# A helical minibinder on a DUF1795 domain

The binder covered a stretch of β-sheet, a neighboring helix and the surrounding loops of a DUF1795 domain-containing protein from Megasphaera. This surface mixed hydrophobic patches with charged side chains. All structures and binding effects described here were computed, not measured.

Target sequence: MKKMILAAALAASFITGAAAAETYHTYTDRENRFTLSLPDSFTVVTPLRREVKLAAVRPDGKVCTQISEEPWSDAEKKQGGNRLLNWQKSYLAALAKDAGISRLHHELTVLNGRQCLRISYTCTLPYGNDTLALYVERIIFTDGDKIITVMNSVEEKRKEAALPLFDTIAGSFFFY

Starting binder, 66 residues: DKRKEVKKEIESLIKPFRSTPNSAEFVFVFIEQLREFLRRTGVDTDEIEKLIKIVIKEIKEIAEKN

Modelled complex:
């Protein structure tokens, strides 16, 4: 009850907030078998890596959404146990070695009835003569033989304003 | 060899900007992709920072010349 009321309030906030008055369209990728609500303010750009199936951006605030799909390796398929949890363990170990990563949070949760890993962190990047700090969240699903990731990022200083936008995008993501 | 694979991936990232340059304002899109790749390949943090700085500079110069 309380969780559903909070989720409804957040959804209403996305729709009616003056600063969050985003309009959305359904983005469909038939080849890679997914859909999501993509903000009309986003520009789709050519992805640079094969596993990235969608890269969409809004330069103000450095807002980015990426969808990636990649197959499990043969080694990962042969591991016993839960593939998603095994992958998480390896991924978190790699993040822990990266000095540019901070505020790492992770949880196993459910989104739209599907189990997923939610991982978030702050990533620092060189950017001209300064350092850029990005908030990054990754929502990771598995679909049989592939790993599916929804990645949302924004300048760290704009994180709080962007969370409703990211919740709308991630909550609309559907793969089949 | 890891060095060759890293060079190949960086060139693949930069190549679209040479042939169909995007605005420099979009360079941040590719930085997380590159950092993720370098991290997964096992490149240490200091080298990752150096490579990202070089790539960002290159992409911005290409975009600004067009």
């Amino acid at each position: 009850m309380k969780k559903m009321i909070l989720a409804a309030a957040l959804a209403a906030s996305f729709i009616t907030g003056a600063a969050a008055a985003e309009t959305y369209h359904t983005y469909t990728d038939r080849e890679n078998r997914f859909t999501l609500s993509l903000p009309d303010s986003f520009t789709v750009v050519t992805p640079l890596r094969r596993e990235v199936k969608l890269a969409a951006v809004r330069p103000d605030g450095k807002v980015c959404t990426q969808i990636s799909e990649e197959p499990w390796s043969d080694a990962e398929k042969k591991q016993g146990g839960n593939r998603l949890l095994n992958w998480q363990k390896s991924y978190l170990a790699a993040l822990a070695k990266d000095a540019g990563i901070s505020r790492l949070h992770h949880e196993l949760t459910v989104l739209n009835g599907r189990q997923c890993l939610r991982i978030s962190y702050t990533c620092t990047l060189p950017y001209g003569n300064d350092t850029l700090a990005l908030y990054v969240e990754r929502i990771i699903f598995t679909d049989g033989d592939k790993i599916i990731t929804v990645m949302n990022s924004v300048e760290e200083k704009r994180k709080e304003a962007a969370l409703p936008l990211f919740d709308t995008i991630a909550g609309s993501f559907f793969f089949y | 060899d890891k060095r060759k694979e890293v060079k190949k991936e960086i060139e693949s990232l930069i190549k679209p900007f040479r042939s169909t340059p995007n605005s420099a304002e979009f360079v941040f899109v590719f930085i997380e992709q590159l950092r993720e790749f370098l991290r997964r390949t096992g490149v240490d943090t200091d080298e990752i920072e150096k490579l990202i700085k070089i790539v960002i500079k290159e992409i911005k110069e290409i975009a600004e010349k067009n």

Binder helix 2 lay across the target's strands and reached its helix. Helix 1 met the target loop bearing Leu48 and Arg49, while helix 3 lay near target Ala99 and Pro126. Every mutation was made in the binder, and each variant was compared with its parent, the best design up to that point.

## The strands and their margins

F28V with K60F was predicted to weaken binding. Binder Phe28 had rested against target Val57 and Lys62, whereas Lys60 had no lasting contact. The variant could not be placed reliably. Valine may have left the strand surface underfilled, but either mutation could have been responsible.

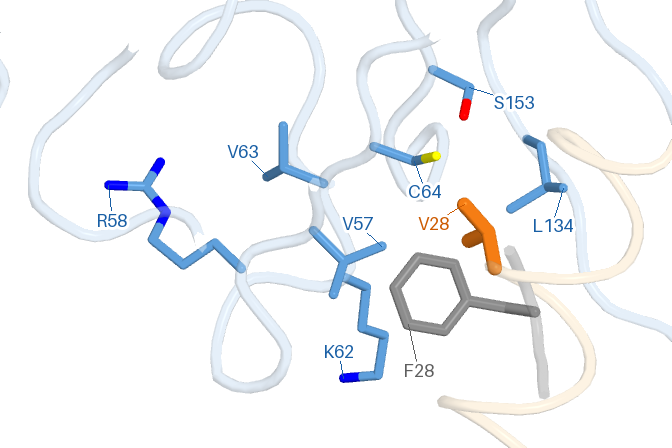
F28V near target Val57, Lys62 and Cys64, with the old side chain in gray, the new one in orange and target residues in blue. Each close-up shows one of several predicted models, with close polar atoms joined by dashes; some don't hold up in repeat predictions, and the text doesn't count them.

The combination F17Y, R35K and K60F also underperformed in silico, with an uncertain binding mode. Binder Phe17 had only grazed target Leu48, while Arg35 had paired with target Asp98 and lain against Cys123. K60F, common to both variants so far, was a possible cause but was never tested alone.

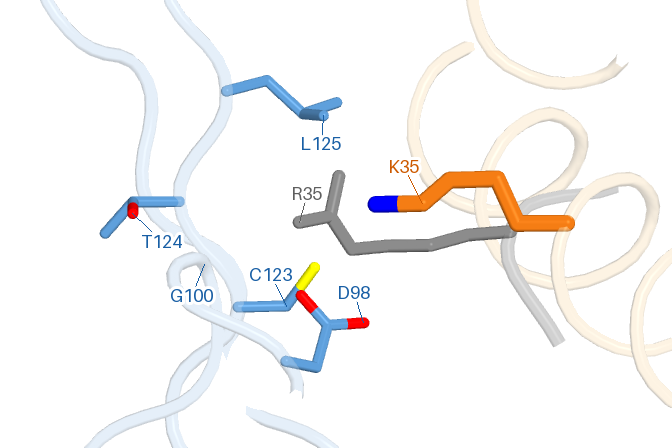
R35K beside target Asp98, Cys123 and Leu125.

P16L plus R40Y left predicted binding about the same, and the parent was kept. Binder position 16 moved its contact from target Leu48 to Thr46. Tyr40 gave up the salt bridge to target Glu70 and only brushed Glu70, Trp87 and Tyr91. That bridge thus seemed dispensable, unless other changes compensated.

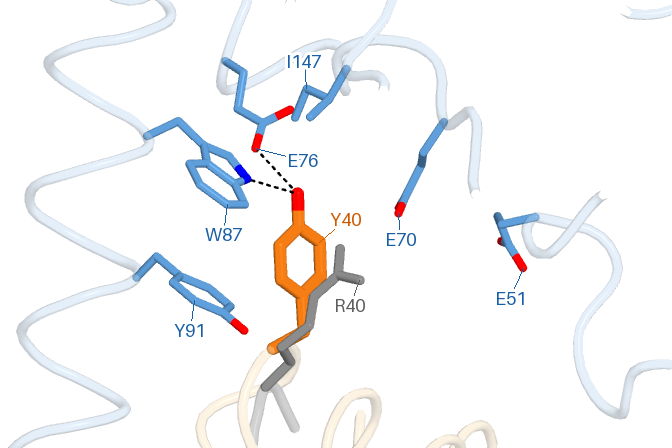
R40Y near target Glu70, Trp87 and Tyr91.

Together, E9I, R40V and K53E were computed to be unfavorable, and no dependable placement emerged. They removed the charges that had paired with target Arg49 and Glu70, and reversed the charge beside target Pro126. Losing both ion pairs at once may have been too costly.

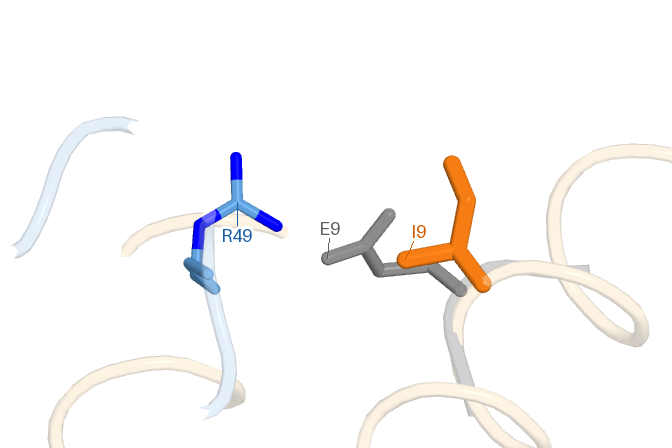
E9I near target Arg49, with the variant laid onto the earlier design's pose.

## Around target Pro126, Asp98 and Arg138

F17Y with I52M was predicted to strengthen binding and became the parent. Binder Tyr17 made no persistent contact, and Met52 touched target Leu125 and Pro126 only lightly, where isoleucine had sat against Pro126. Elsewhere, binder Gln33 gained hydrogen bonds to the backbone of target Leu48 and Arg49, while Glu9 lost its salt bridge. The mutated residues' own contacts did not explain the gain.

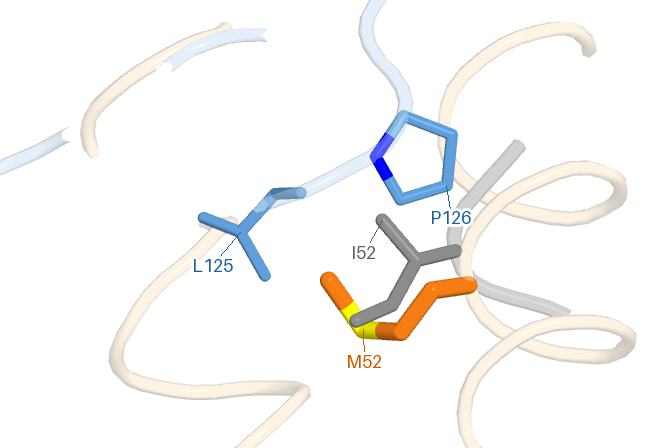
I52M beside target Leu125 and Pro126.

A variant carrying F30V, R35T and E49I was expected to be a much weaker binder, and its position on the target was unresolved. Binder Phe30 had covered target Leu48, and Arg35 had combined a salt bridge to target Asp98 with packing on Cys123 and Leu125. Shorter side chains probably could not span those distances. Any relief from removing binder Glu49, near the like-charged target Asp98, was not enough.

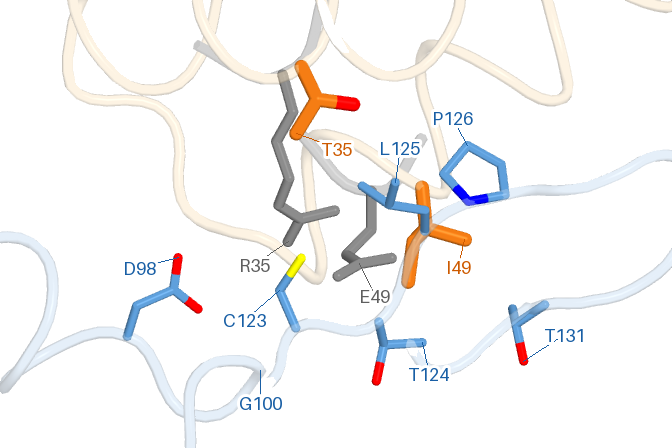
R35T and E49I near target Asp98, Gly100, Cys123 and Leu125.

E36M alone was predicted to destabilize the complex severely, leaving no trustworthy pose. Binder Glu36 had hydrogen-bonded to target Tyr91 and formed a salt bridge with Arg138. Methionine offers similar length but no charge and little hydrogen bonding, which suggested that this site needed the carboxylate.

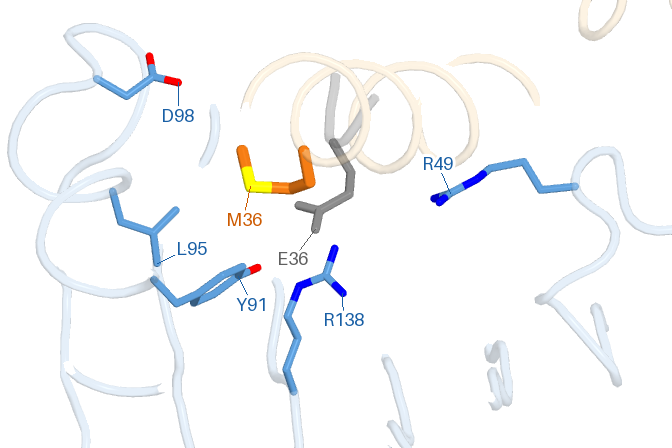
E36M among target Arg49, Tyr91 and Arg138.

## The target helix and the Leu48 loop

L13Y and R39I together outperformed the parent in silico and were carried forward. Binder Tyr13 reached target Arg49 as well as Leu48. Arg39 had paired with target Asp98 but also sat near the positive Arg138, whereas Ile39 lay against Tyr91 and Ala94. A nonpolar side chain plausibly suited this helix face and eased the repulsion. The pose also shifted, restoring the salt bridge of binder Glu9, so credit could not be assigned to one mutation.

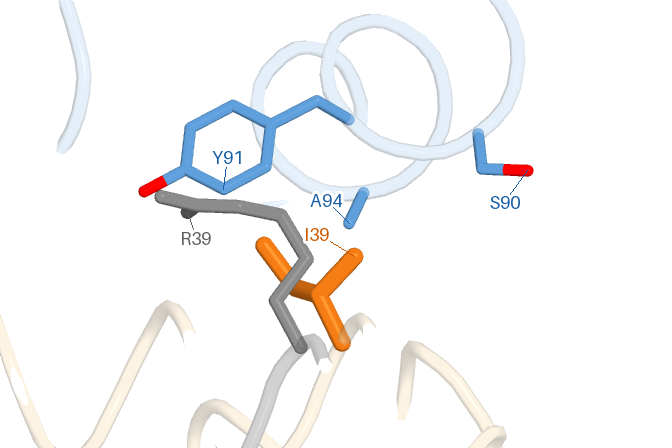
R39I near target Ser90, Tyr91 and Ala94, with the old binder laid onto the new pose.

The set I31L, E36D and V43L was computed to be favorable and gave the next parent. Binder Leu31 settled against target Leu125 and Tyr127, where isoleucine had made only glancing contacts. Asp36 kept the bridge to target Arg138, hydrogen-bonded to Tyr91 and added a bridge to Arg49 as the pose shifted. Binder position 43 stayed out of steady contact. Better hydrophobic fit with the acid preserved was a plausible explanation.

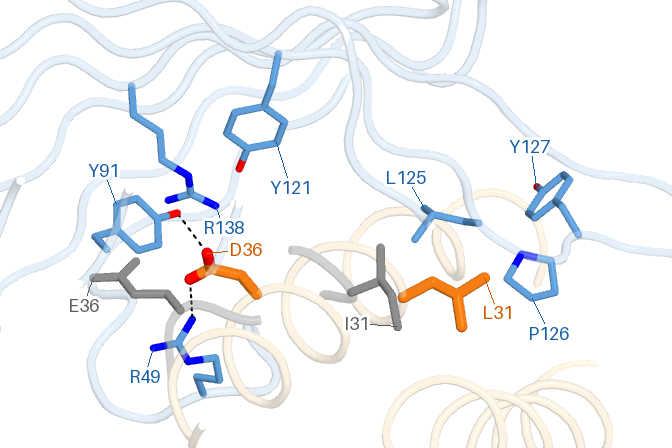
E36D and I31L among target Arg49, Tyr91, Leu125, Tyr127 and Arg138.

N22T with E49I was predicted to weaken binding greatly, and the variant found no reliable placement. Binder Asn22 had hydrogen-bonded to the backbone of target Thr46, while Glu49 had only skimmed Gly100. Threonine may have disturbed the binder's loop, although E49I had now appeared in two strongly unfavorable variants.

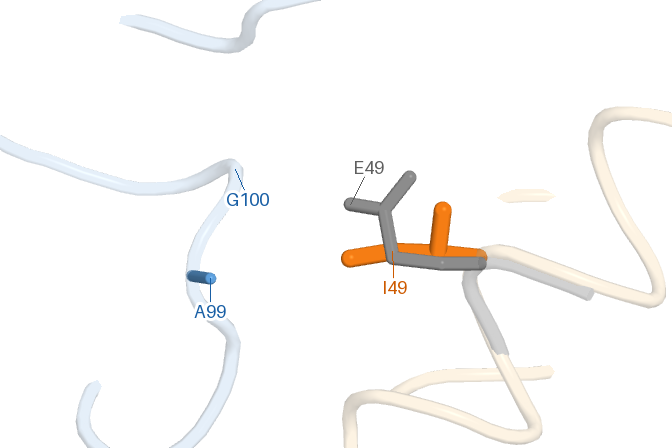
E49I near target Ala99 and Gly100, with the variant laid onto the earlier design's pose.

Y13M on its own was expected to give a stronger binder and was retained. Methionine lay against target Leu48 and Arg49 just as tyrosine had. Its flexibility may have allowed a better fit, but the unchanged contacts offered no explanation.

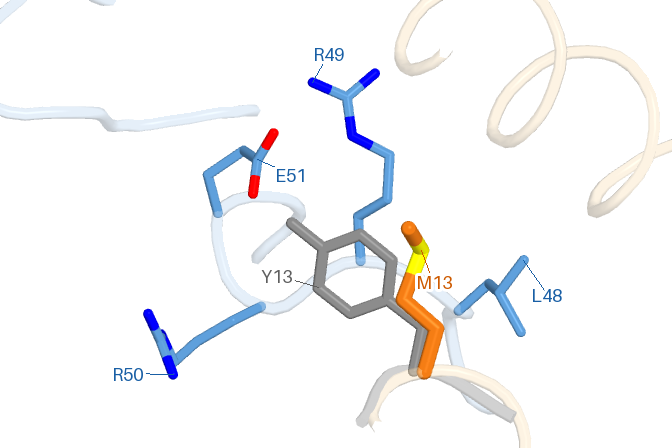
Y13M beside target Leu48 and Arg49.

## The loop backbones and the face of helix 2

T45S paired with I56E was predicted to stabilize the complex, and this variant became the parent. Binder Ser45 kept the hydrogen bond to the backbone of target Ala99 but lost threonine's packing there and its bond to Asp98. Glu56 still lay against target Pro126 and added a hydrogen bond to the Gly128 backbone, which isoleucine's side chain could not make. That bond may have helped, as may the renewed contacts of binder Glu9, Pro16 and Val27.

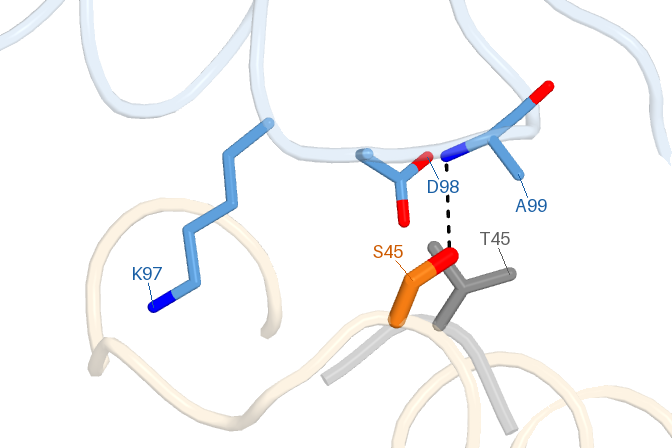
T45S beside target Lys97, Asp98 and Ala99.

F28L with L43I underperformed in silico. Binder Leu28 kept target Lys62 but exchanged Val57 and Cys64 for Tyr127 and Leu132, while position 43 still had no stable contact. As with valine earlier, a smaller side chain seemed to cover the strands less well than phenylalanine.

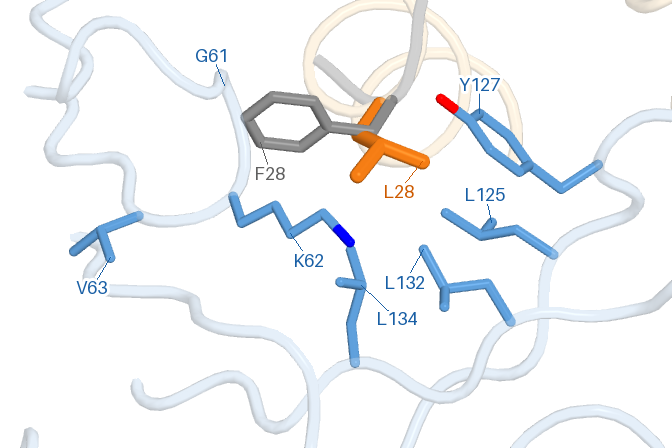
F28L among target Lys62, Tyr127, Leu132 and Leu134.

E9F and R40E together were computed to be strongly unfavorable. The binder adopted a different pose in which neither new residue held onto the target. The salt bridges to target Arg49 and Glu70 were gone, and in the old pose binder Glu40 would probably have repelled Glu70.

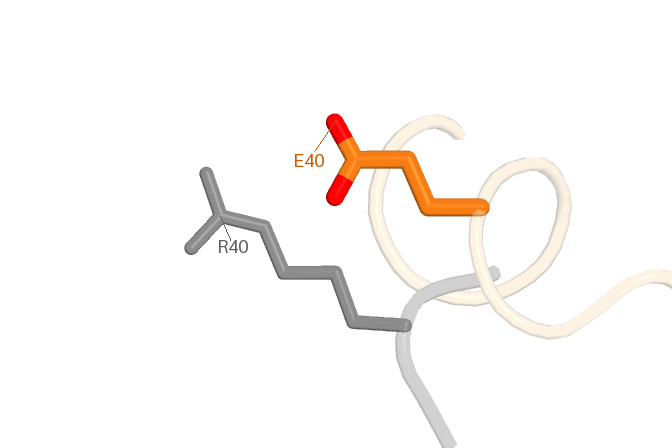
R40E with the old binder laid onto the new pose, where no target residue was close enough to draw.

Combining E9M, F28W and R35S was predicted to destabilize the complex markedly, and no convincing pose remained. The side chains that had paired with target Arg49 and Asp98 were lost. Tryptophan may also have been too bulky for the site by target Val57, Lys62 and Cys64, though these effects could not be separated.

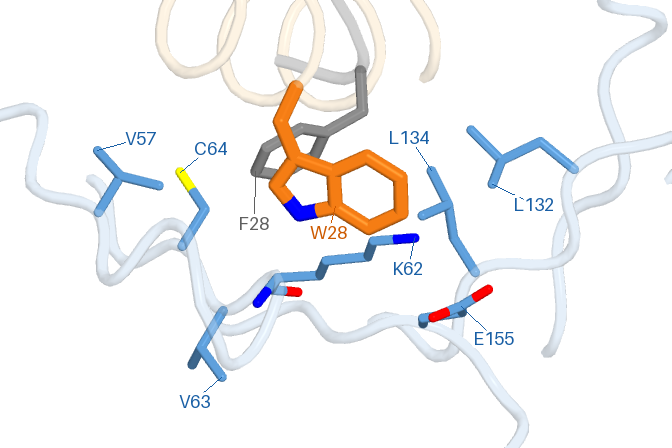
F28W near target Val57, Lys62 and Cys64.

V27A, Q33N and R35K together made little difference to predicted binding, so the parent stayed. Binder Ala27 loosened the contact with target Tyr127, but Asn33 still hydrogen-bonded to target Gln66. Lys35 retained the bridge to target Asp98 and the packing on Cys123 and Leu125. Lysine therefore seemed an adequate substitute here, making it a less likely cause of the earlier unfavorable result.

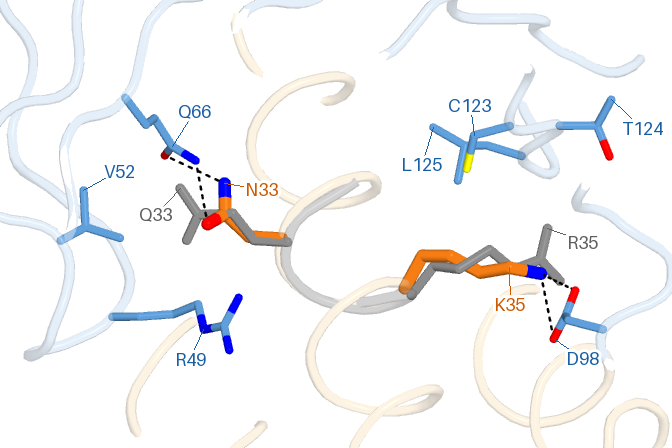
R35K and Q33N near target Arg49, Gln66, Asp98 and Cys123.

## The interface as a whole

The best design was the variant that introduced T45S and I56E. Relative to the start, it carried L13M, F17Y, I31L, E36D, R39I, V43L, T45S, I52M and I56E. It was expected to be a far stronger binder, and its interface was modelled with confidence.

Best binder sequence: DKRKEVKKEIESMIKPYRSTPNSAEFVFVFLEQLRDFLIRTGLDSDEIEKLMKIVEKEIKEIAEKN

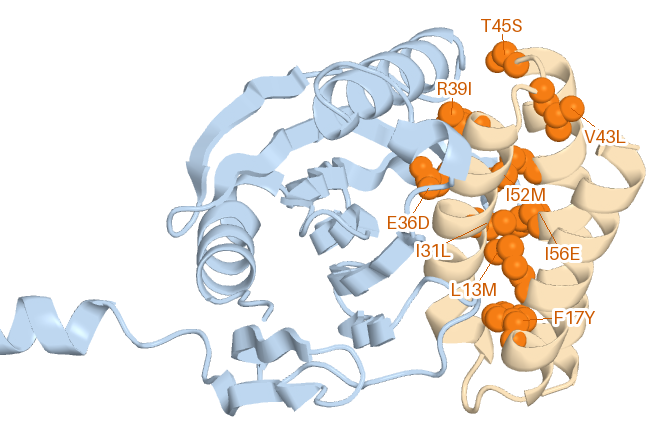
The final complex, with the target in pale blue, the binder in pale orange and side chains that differ from the start as orange spheres.

The predictions favored an interface carried by binder helix 2. The clearest preference was an acid at binder position 36, facing target Tyr91 and Arg138. Evidence from combined mutations also favored a long, positive side chain at 35 for target Asp98, phenylalanine at 28 over target Val57 and Cys64, leucine at 31 against target Leu125 and Tyr127, and isoleucine at 39 on the target helix. An amide at 33 suited target Gln66. At the margins, the predictions favored methionine at binder position 13 by the target's Leu48 loop and, less certainly, hydrogen bonding from 45 and 56 to the target's loop backbones.

The changes to avoid were loss of the acid at binder position 36 and, more tentatively, short side chains at 35, resizing Phe28, an acid at 40, and hydrophobic replacements for Glu9, Glu49 or Lys60.